Researcher: A methionine sits on a helix of this target, close to a leucine and a run of acidic residues. The target is a response regulatory domain-containing protein from Methylobacteriaceae, and the design is a 78-residue minibinder.

Target sequence: MGCGRMEPLTVERSPPRQGQVGRASKRGVEGKNSGVGTETSEDLLNGARVLVVEDEAAISMLLEDMLLDFGCEVVGPAARLSKALEMAESESFVVAILDVNVAGEPIYPVAEAIVRRGLPLVFSTGYGGAGIREPFRDRPVVQKPFSQQDLKRTLIAAIAAGG

Starting binder: NEREERLLRLGEEILETARSWARALAERYGVDYREAYGALVRRLRRALGRLIEESGDEEEAREVLAEFGRRAEELLNQ

In silico complex, binder last:
């Protein structure tokens, strides 16, 4: 899928707030040993809050729609580095999807903030999987254009591997 | 009005992304272009509807979504 730039419009919205219903504990933190053998890969996404950092409106809308189909809740999307950093530091989420460049700026301050919190992340890249620098080279990547299946698989792998 | 014009322009930009994304998916995964495009359009229409409905203007939502659908069909046949 070719990336279309949609610079005049950005799509940001506040996710609906709801009571904390154990989505963080569904990452297996508190019941990991007892739940490992019974938890399926797809259970990791149901109810999962996912931070999305993406500046192209069409792509953020696609991401949101796919994530909703997985049963996820979308945090963001954030279309600017400053907002993304604020959310990465303050919001509750179990995995982040980070565009490597947000409005022409590198994502790495946001990625560093997420890693400091011990949370997993996935990079979203354009063609060729643009060079991701150390220490992030081993993090999961979805290359644009991605299918729903690629996105789902990559998110599950990121959550299972942990922060 | 200015808001409606921006939403209609957003719709066109979204559809161009859908066409490019569908072509690239067809090339990378060997999927049928028309099916990929249609699936993307359905997702983007839902997402656009959600975006517009947050403003509470139902008439604007109907008009923008109707134009989005009409344009999506036209672009499929090009």
């Amino acid at each position: 899928m070719g990336c279309g730039r949609m610079e005049p419009l950005t799509v940001e919205r506040s996710p609906p707030r709801q009571g904390q219903v154990g989505r963080a504990s569904k990452r297996g933190v508190e019941g990991k040993n007892s739940g490992v053998g019974t938890e399926t890969s797809e259970d990791l996404l149901n109810g999962a809050r996912v931070l999305v950092v993406e500046d192209e409106a069409a792509i953020s809308m696609l991401l949101e729609d796919m994530l909703l189909d997985f049963g996820c809740e979308v945090v963001g999307p954030a279309a600017r580095l400053s907002k993304a950093l604020e959310m990465a530091e303050s919001e509750s989420f179990v995995v982040a999807i980070l565009d490597v460049n947000v409005a022409g700026e590198p994502i790495y301050p946001v990625a560093e903030a997420i890693v400091r919190r011990g949370l997993p992340l996935v990079f979203s890249t354009g063609y060729g999987g643009a060079g991701i620098r150390e220490p992030f080279r081993d993090r999961p990547v979805v290359q644009k254009p991605f299918s729903q299946q690629d996105l789902k698989r990559t998110l599950i792998a990121a959550i299972a591997a942990g922060g | 009005n200015e808001r409606e014009e921006r939403l209609l322009r957003l719709g066109e930009e979204i559809l161009e992304t859908a066409r490019s994304w569908a072509r690239a998916l067809a090339e990378r995964y060997g999927v049928d272009y028309r099916e990929a495009y249609g699936a993307l359009v359905r997702r983007l229409r839902r997402a656009l509807g959600r975006l517009i409905e947050e403003s509470g203007d139902e008439e604007e939502a109907r008009e923008v979504l109707a134009e989005f659908g009409r344009r999506a069909e036209e672009l499929l046949n090009q």

How do they meet?

Modeller: Binder helices 1 and 2 lie across the target helix bearing that methionine, Met61, and helix 1 also reaches the loop around target Pro145. All structures and outcomes here are computed by prediction, with nothing measured in an assay. Each design is compared with the baseline, the best so far.

Researcher: What does p.Leu51Arg do to the binder's predicted affinity?

Modeller: It raises it. Leu51, on helix 2, only grazes target Val11 and Arg13. Arginine lies against target Met61 instead, plausibly using the hydrocarbon part of its long side chain. The pose shifts, and binder Leu10 leaves target Leu9. This becomes the baseline.

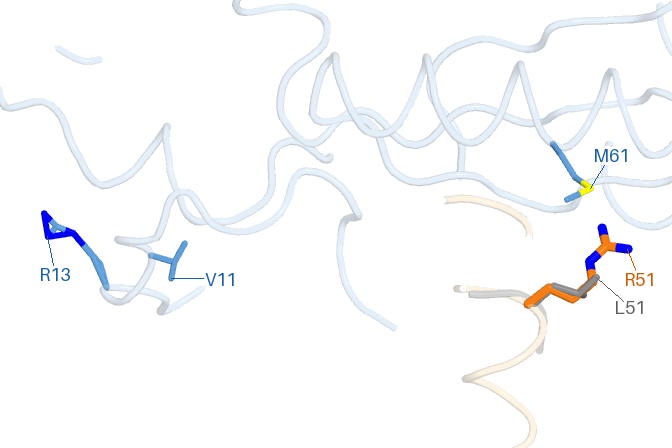
p.Leu51Arg with target Val11, Arg13 and Met61, showing the old side chain in gray, the new in orange and target residues in blue. In every panel, a dashed line is a polar contact in that particular model; the text follows the consensus of the predictions, so the two can differ.

Researcher: Is p.Glu13Lys + p.Ala47Pro predicted to bind more strongly than the baseline?

Modeller: No, far more weakly, and no reliable complex emerges. Binder Glu13 has no stable contact, while Ala47 rests on target Met61. Proline probably disrupts helix 2, though the substitutions aren't separated.

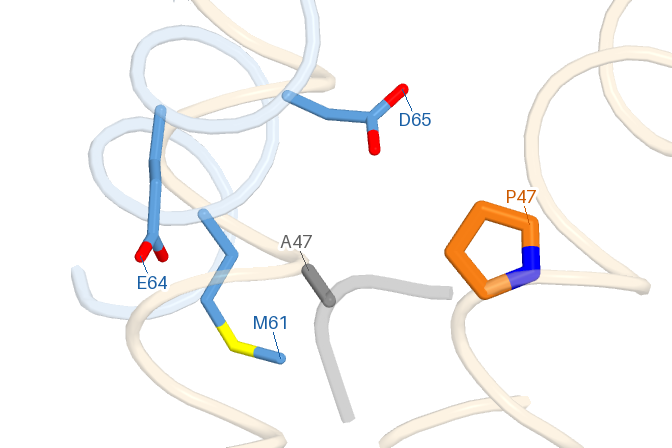
p.Ala47Pro overlaid on the earlier pose, with target Met61, Glu64 and Asp65.

Researcher: Say we engineer in p.Leu7Asn + p.Glu13Val. Gain, loss or no real change?

Modeller: No real change is predicted. Neither helix 1 position holds a steady contact with the target, before or after, which may explain the tolerance. The baseline stays.

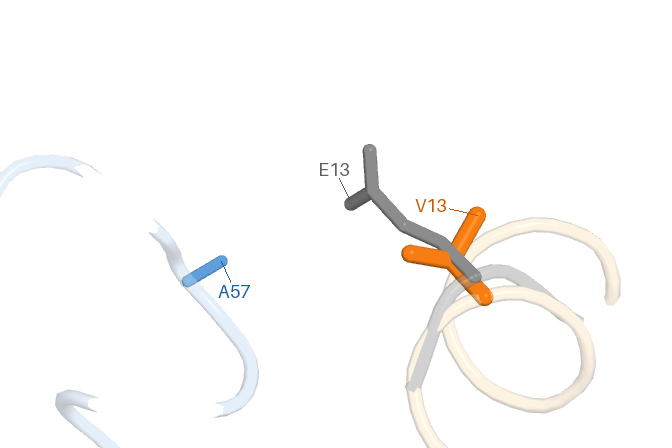
p.Glu13Val with target Ala57.

Researcher: What does p.Arg43Glu + p.Ala47Gly do?

Modeller: It sharply lowers predicted affinity, leaving no dependable pose. Binder Arg43 lies against target Leu62, Asp65 and Met66, forms salt bridges with Asp65 and Asp69, and hydrogen-bonds to Gln148. Glutamate would face like charges, while glycine could loosen the helix and uncover Met61. Either may contribute.

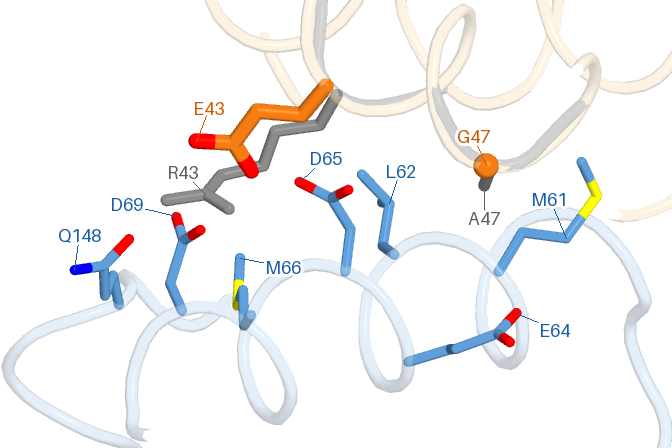
p.Arg43Glu + p.Ala47Gly overlaid on the earlier pose, with target residues including Met61, Asp65 and Asp69.

Researcher: Is p.Arg43Ile alone a stronger binder?

Modeller: No, it's predicted to be much weaker. Isoleucine still touches target Leu62 and Asp65, but the salt bridges, the hydrogen bond and the Met66 contact go. The pose shifts, and binder Arg50 leaves target Leu68. Hydrophobic packing apparently can't replace arginine's charge and reach.

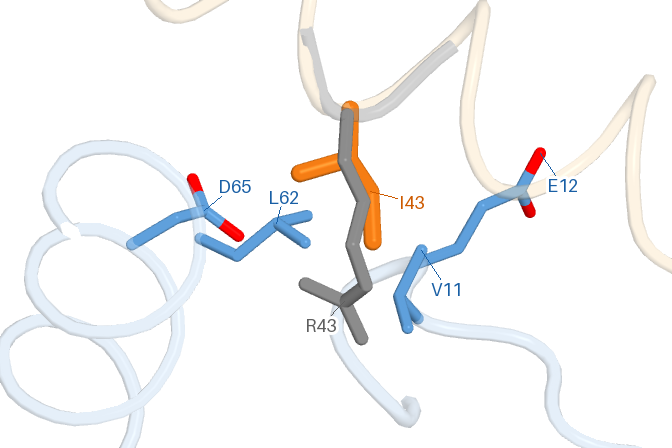
p.Arg43Ile, with the old binder overlaid on the new pose, and target Val11, Glu12, Leu62 and Asp65.

Researcher: Suppose we introduce p.Leu40Trp. Gain, loss or neither?

Modeller: A large predicted loss. Leu40, on helix 2, sits against target Leu62. Tryptophan keeps that contact and adds Met66, but binder Arg28 loses its hydrogen bond to the backbone of target Gln143. The larger ring may disturb the fit despite touching more of the target.

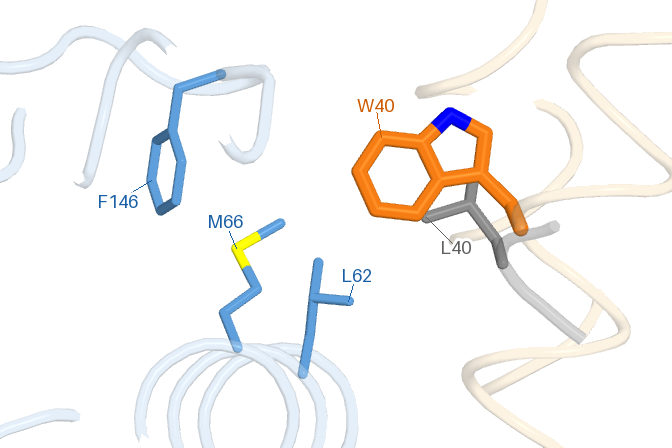
p.Leu40Trp with target Leu62, Met66 and Phe146.

Researcher: How does p.Arg50Ala affect affinity?

Modeller: It lowers it in the prediction. Binder Arg50 forms a salt bridge with target Asp65 and leans on Leu68. Alanine keeps neither contact, which suggests this acidic stretch favors a long, positive side chain.

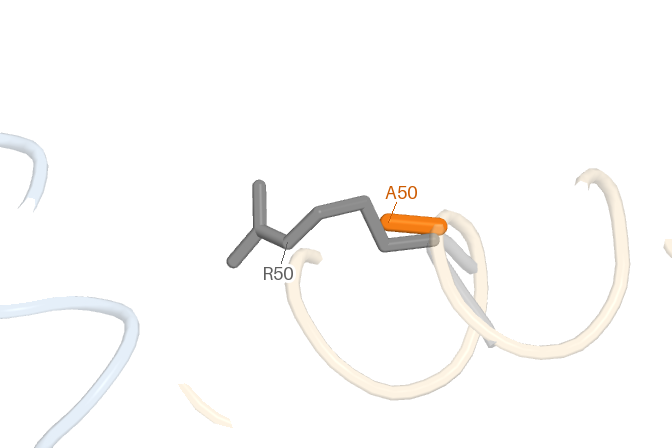
p.Arg50Ala, with the old binder overlaid on the new pose and no target residue near enough to draw.

Researcher: Does p.Thr17Lys + p.Ala24Val bind more strongly than the baseline?

Modeller: Yes, it's predicted to. On helix 1, lysine keeps threonine's contact with target Ala58 and adds a salt bridge to Glu56. Valine, like alanine, meets target Pro145, but offers more nonpolar surface. The pose shifts, costing binder Arg28 its bond to Gln143 and binder Arg46 its bridge to Asp69. This design alone can't apportion the credit, and both substitutions enter the baseline.

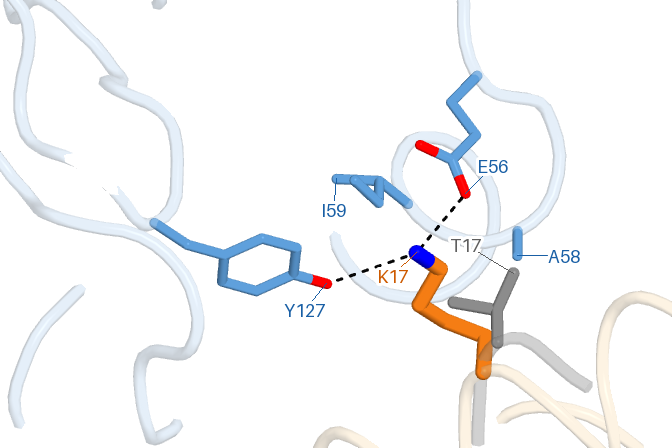
p.Thr17Lys with target Glu56, Ala58, Ile59 and Tyr127.

Researcher: Say we make p.Glu16Arg + p.Arg43Ser. Gain or loss, if either?

Modeller: A predicted loss. Binder position 16 has no steady contact either way. Ser43 touches and hydrogen-bonds to target Asp65, but gives up the salt bridges and the contacts with Leu62, Met66 and Gln148. Losing arginine is the likelier cause, given the isoleucine result.

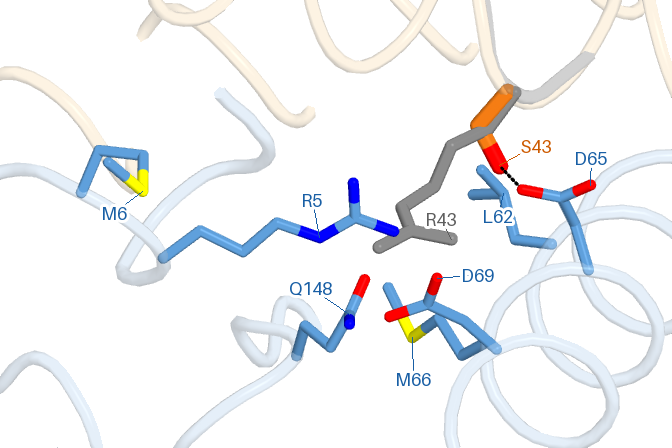
p.Arg43Ser with target residues including Leu62, Asp65, Met66, Asp69 and Gln148.

Researcher: What does p.Lys17Thr + p.Tyr29Asp do to affinity?

Modeller: Nothing meaningful; predicted affinity holds steady. Threonine keeps target Ala58 but drops the Glu56 bridge. Binder Tyr29 hydrogen-bonds to target Asp150, whereas aspartate merely brushes Ser147. The pose shifts, and binder Arg28 loses its bond to the Pro145 backbone. These polar links seem dispensable here, and the baseline stands.

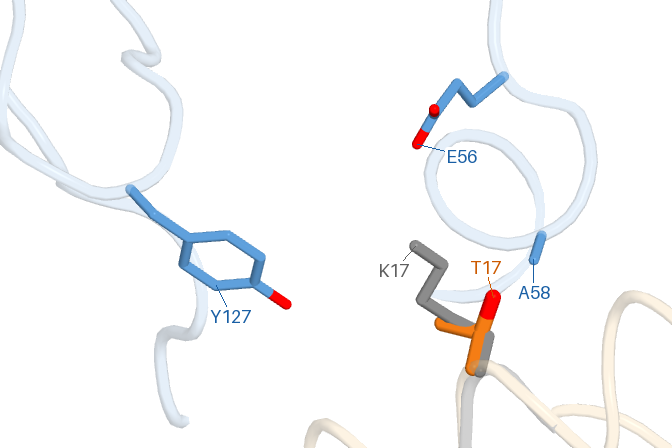
p.Lys17Thr with target Glu56, Ala58 and Tyr127.

Researcher: Is p.Leu25Ile + p.Leu48Thr stronger than the baseline?

Modeller: No, far weaker by prediction, with no trustworthy placement. Binder Leu25 covers target Pro145 and Phe146, and Leu48 meets Met61. Both replacements branch close to the backbone, which suits helices less well, and threonine adds polarity. Either could be responsible.

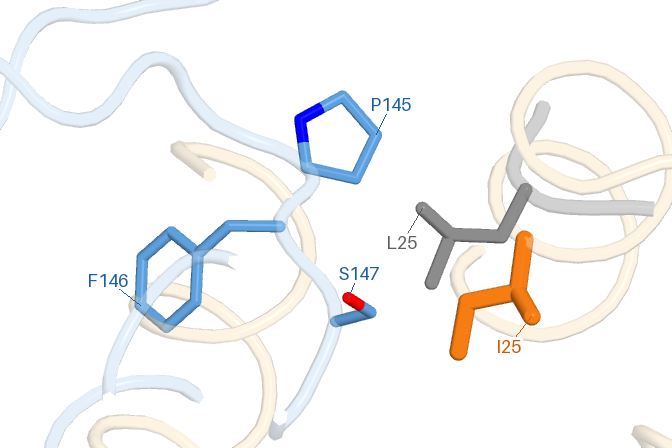
p.Leu25Ile overlaid on the earlier pose, with target Pro145, Phe146 and Ser147.

Researcher: If we put in p.Arg50Leu + p.Arg51Tyr, does binding gain, lose or hold?

Modeller: It loses heavily in the model. Leu50 gives up arginine's bridges to target Glu64 and Asp65 and its contact with Leu68. Tyr51 keeps Met61 and adds Val11. In the shifted pose, binder Leu10 reaches target Leu9 and binder Glu54 pairs with target Arg13, but binder Arg46 stops packing against Asp65 and Leu48 leaves Met61. Lost charge pairing probably contributes, as with alanine at 50, though tyrosine may too.

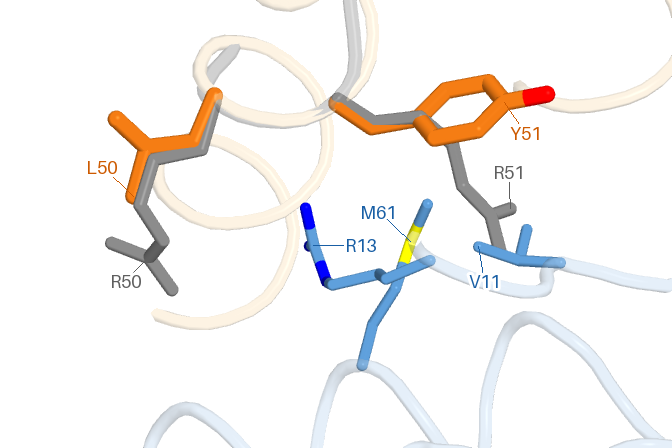
p.Arg50Leu + p.Arg51Tyr, with the old binder overlaid on the new pose, and target Val11, Arg13 and Met61.

Researcher: What is the effect of p.Glu53Leu?

Modeller: Predicted affinity falls steeply, and the complex has no reliable pose. Glu53, on binder helix 2, makes no lasting contact with the target, so the contacts don't explain this.

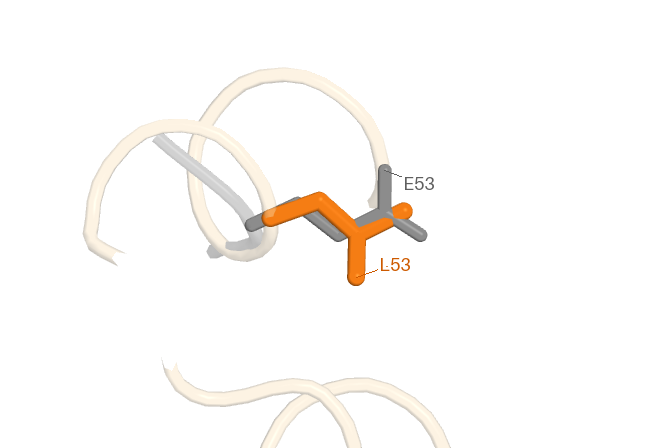
p.Glu53Leu overlaid on the earlier pose, with no target residue near enough to draw.

Researcher: Is p.Lys17Thr by itself a stronger binder?

Modeller: No, it's predicted to be equivalent. The pose shifts and the bridge to target Glu56 goes, while the Ala58 contact remains. That points to Val24 as the likelier source of the earlier paired gain. The baseline keeps Lys17.

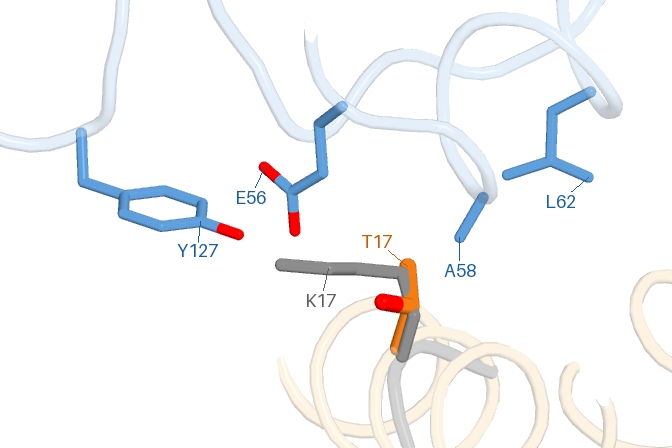
p.Lys17Thr with target Glu56, Ala58, Leu62 and Tyr127.

Researcher: Say we engineer in p.Arg51Trp. Gain, loss or no real change?

Modeller: A large predicted loss, with no credible docking. Binder Arg51 lies against target Met61. Together with the tyrosine design, this suggests that a rigid aromatic ring fits poorly where a slender, flexible chain is accommodated.

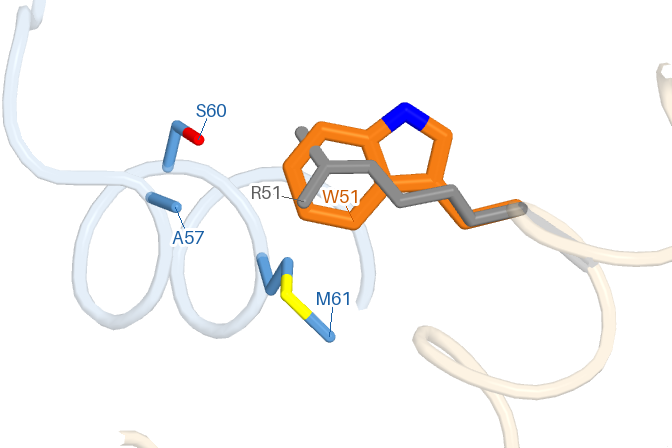
p.Arg51Trp overlaid on the earlier pose, with target Ala57, Ser60 and Met61.

Researcher: What does p.Ala47Lys + p.Leu48Phe do?

Modeller: It greatly lowers predicted affinity, and the binder finds no convincing position. Binder Ala47 and Leu48 both rest on target Met61, so larger side chains may crowd it. Every replacement at these positions comes paired with another substitution, so their separate effects remain uncertain.

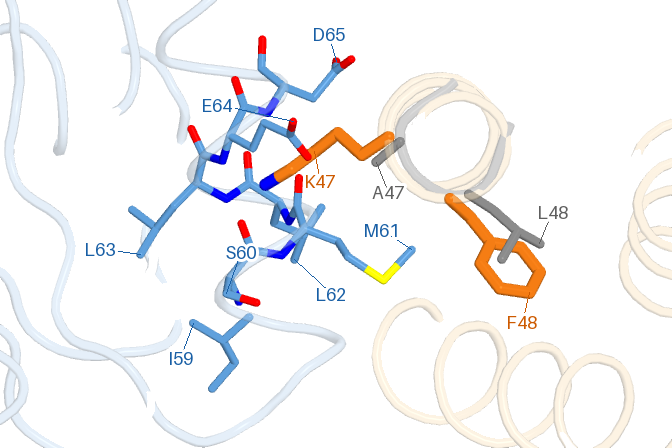
p.Ala47Lys + p.Leu48Phe overlaid on the earlier pose, with target residues Ile59 through Asp65.

Researcher: Does p.Trp21Val + p.Arg28Lys bind more strongly than the baseline?

Modeller: No, the prediction is much weaker. Trp21, on binder helix 1, spans target Ile59, Leu62, Lys144, Pro145 and Phe146, while valine only skims Ile59 and Pro145. Lys28 retains arginine's bond to the Pro145 backbone. The pose shifts, with binder Leu25 leaving Phe146 and Arg46 regaining Asp69. The missing ring is the likelier cause, though it isn't isolated.

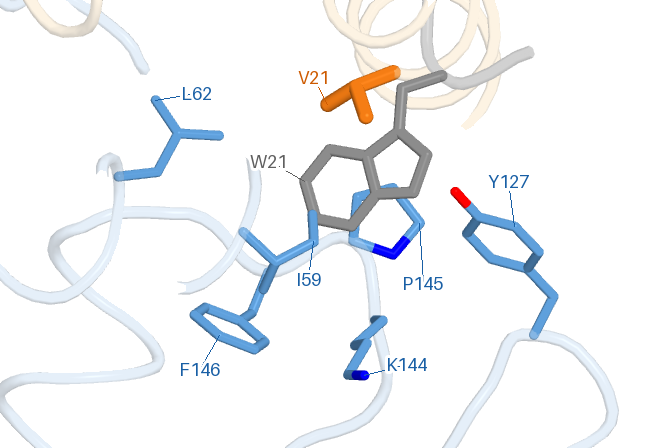
p.Trp21Val with target Ile59, Leu62, Tyr127, Lys144, Pro145 and Phe146.

Researcher: Which design comes out best overall?

Modeller: The one carrying p.Thr17Lys + p.Ala24Val + p.Leu51Arg. It has a confidently modelled interface and is predicted to bind better than the start.

Final binder: NEREERLLRLGEEILEKARSWARVLAERYGVDYREAYGALVRRLRRALGRRIEESGDEEEAREVLAEFGRRAEELLNQ

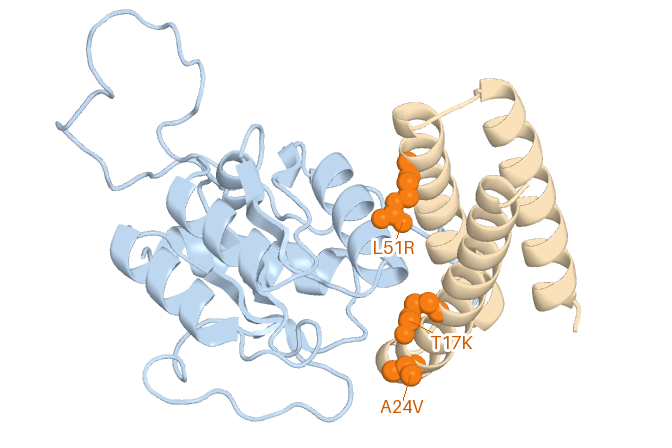
The final complex, with the target pale blue, the binder pale orange and side chains that differ from the start as orange spheres.

Researcher: So what does this target want from a binder?

Modeller: The predictions favor closely fitted nonpolar packing beside positive charge. On binder helix 1, that means a large aromatic, Trp21, between the target's helix and its Pro145 loop, with aliphatic Val24 and Leu25 against that loop. On helix 2, they favor Leu40 against target Leu62, and small Ala47, Leu48 and flexible Arg51 around Met61. The preferences at 21, 25, 47 and 48 rest on paired substitutions.

Long, positive side chains, Arg43 and Arg50, suit the acidic stretch of target Glu64, Asp65 and Asp69. Binder positions 7, 13, 17 and 29 look more forgiving. The predictions argue against removing those arginines, adding aromatic bulk at 40 or 51, or putting proline or glycine into helix 2. They also favor keeping Glu53, even though it has no steady contact with the target.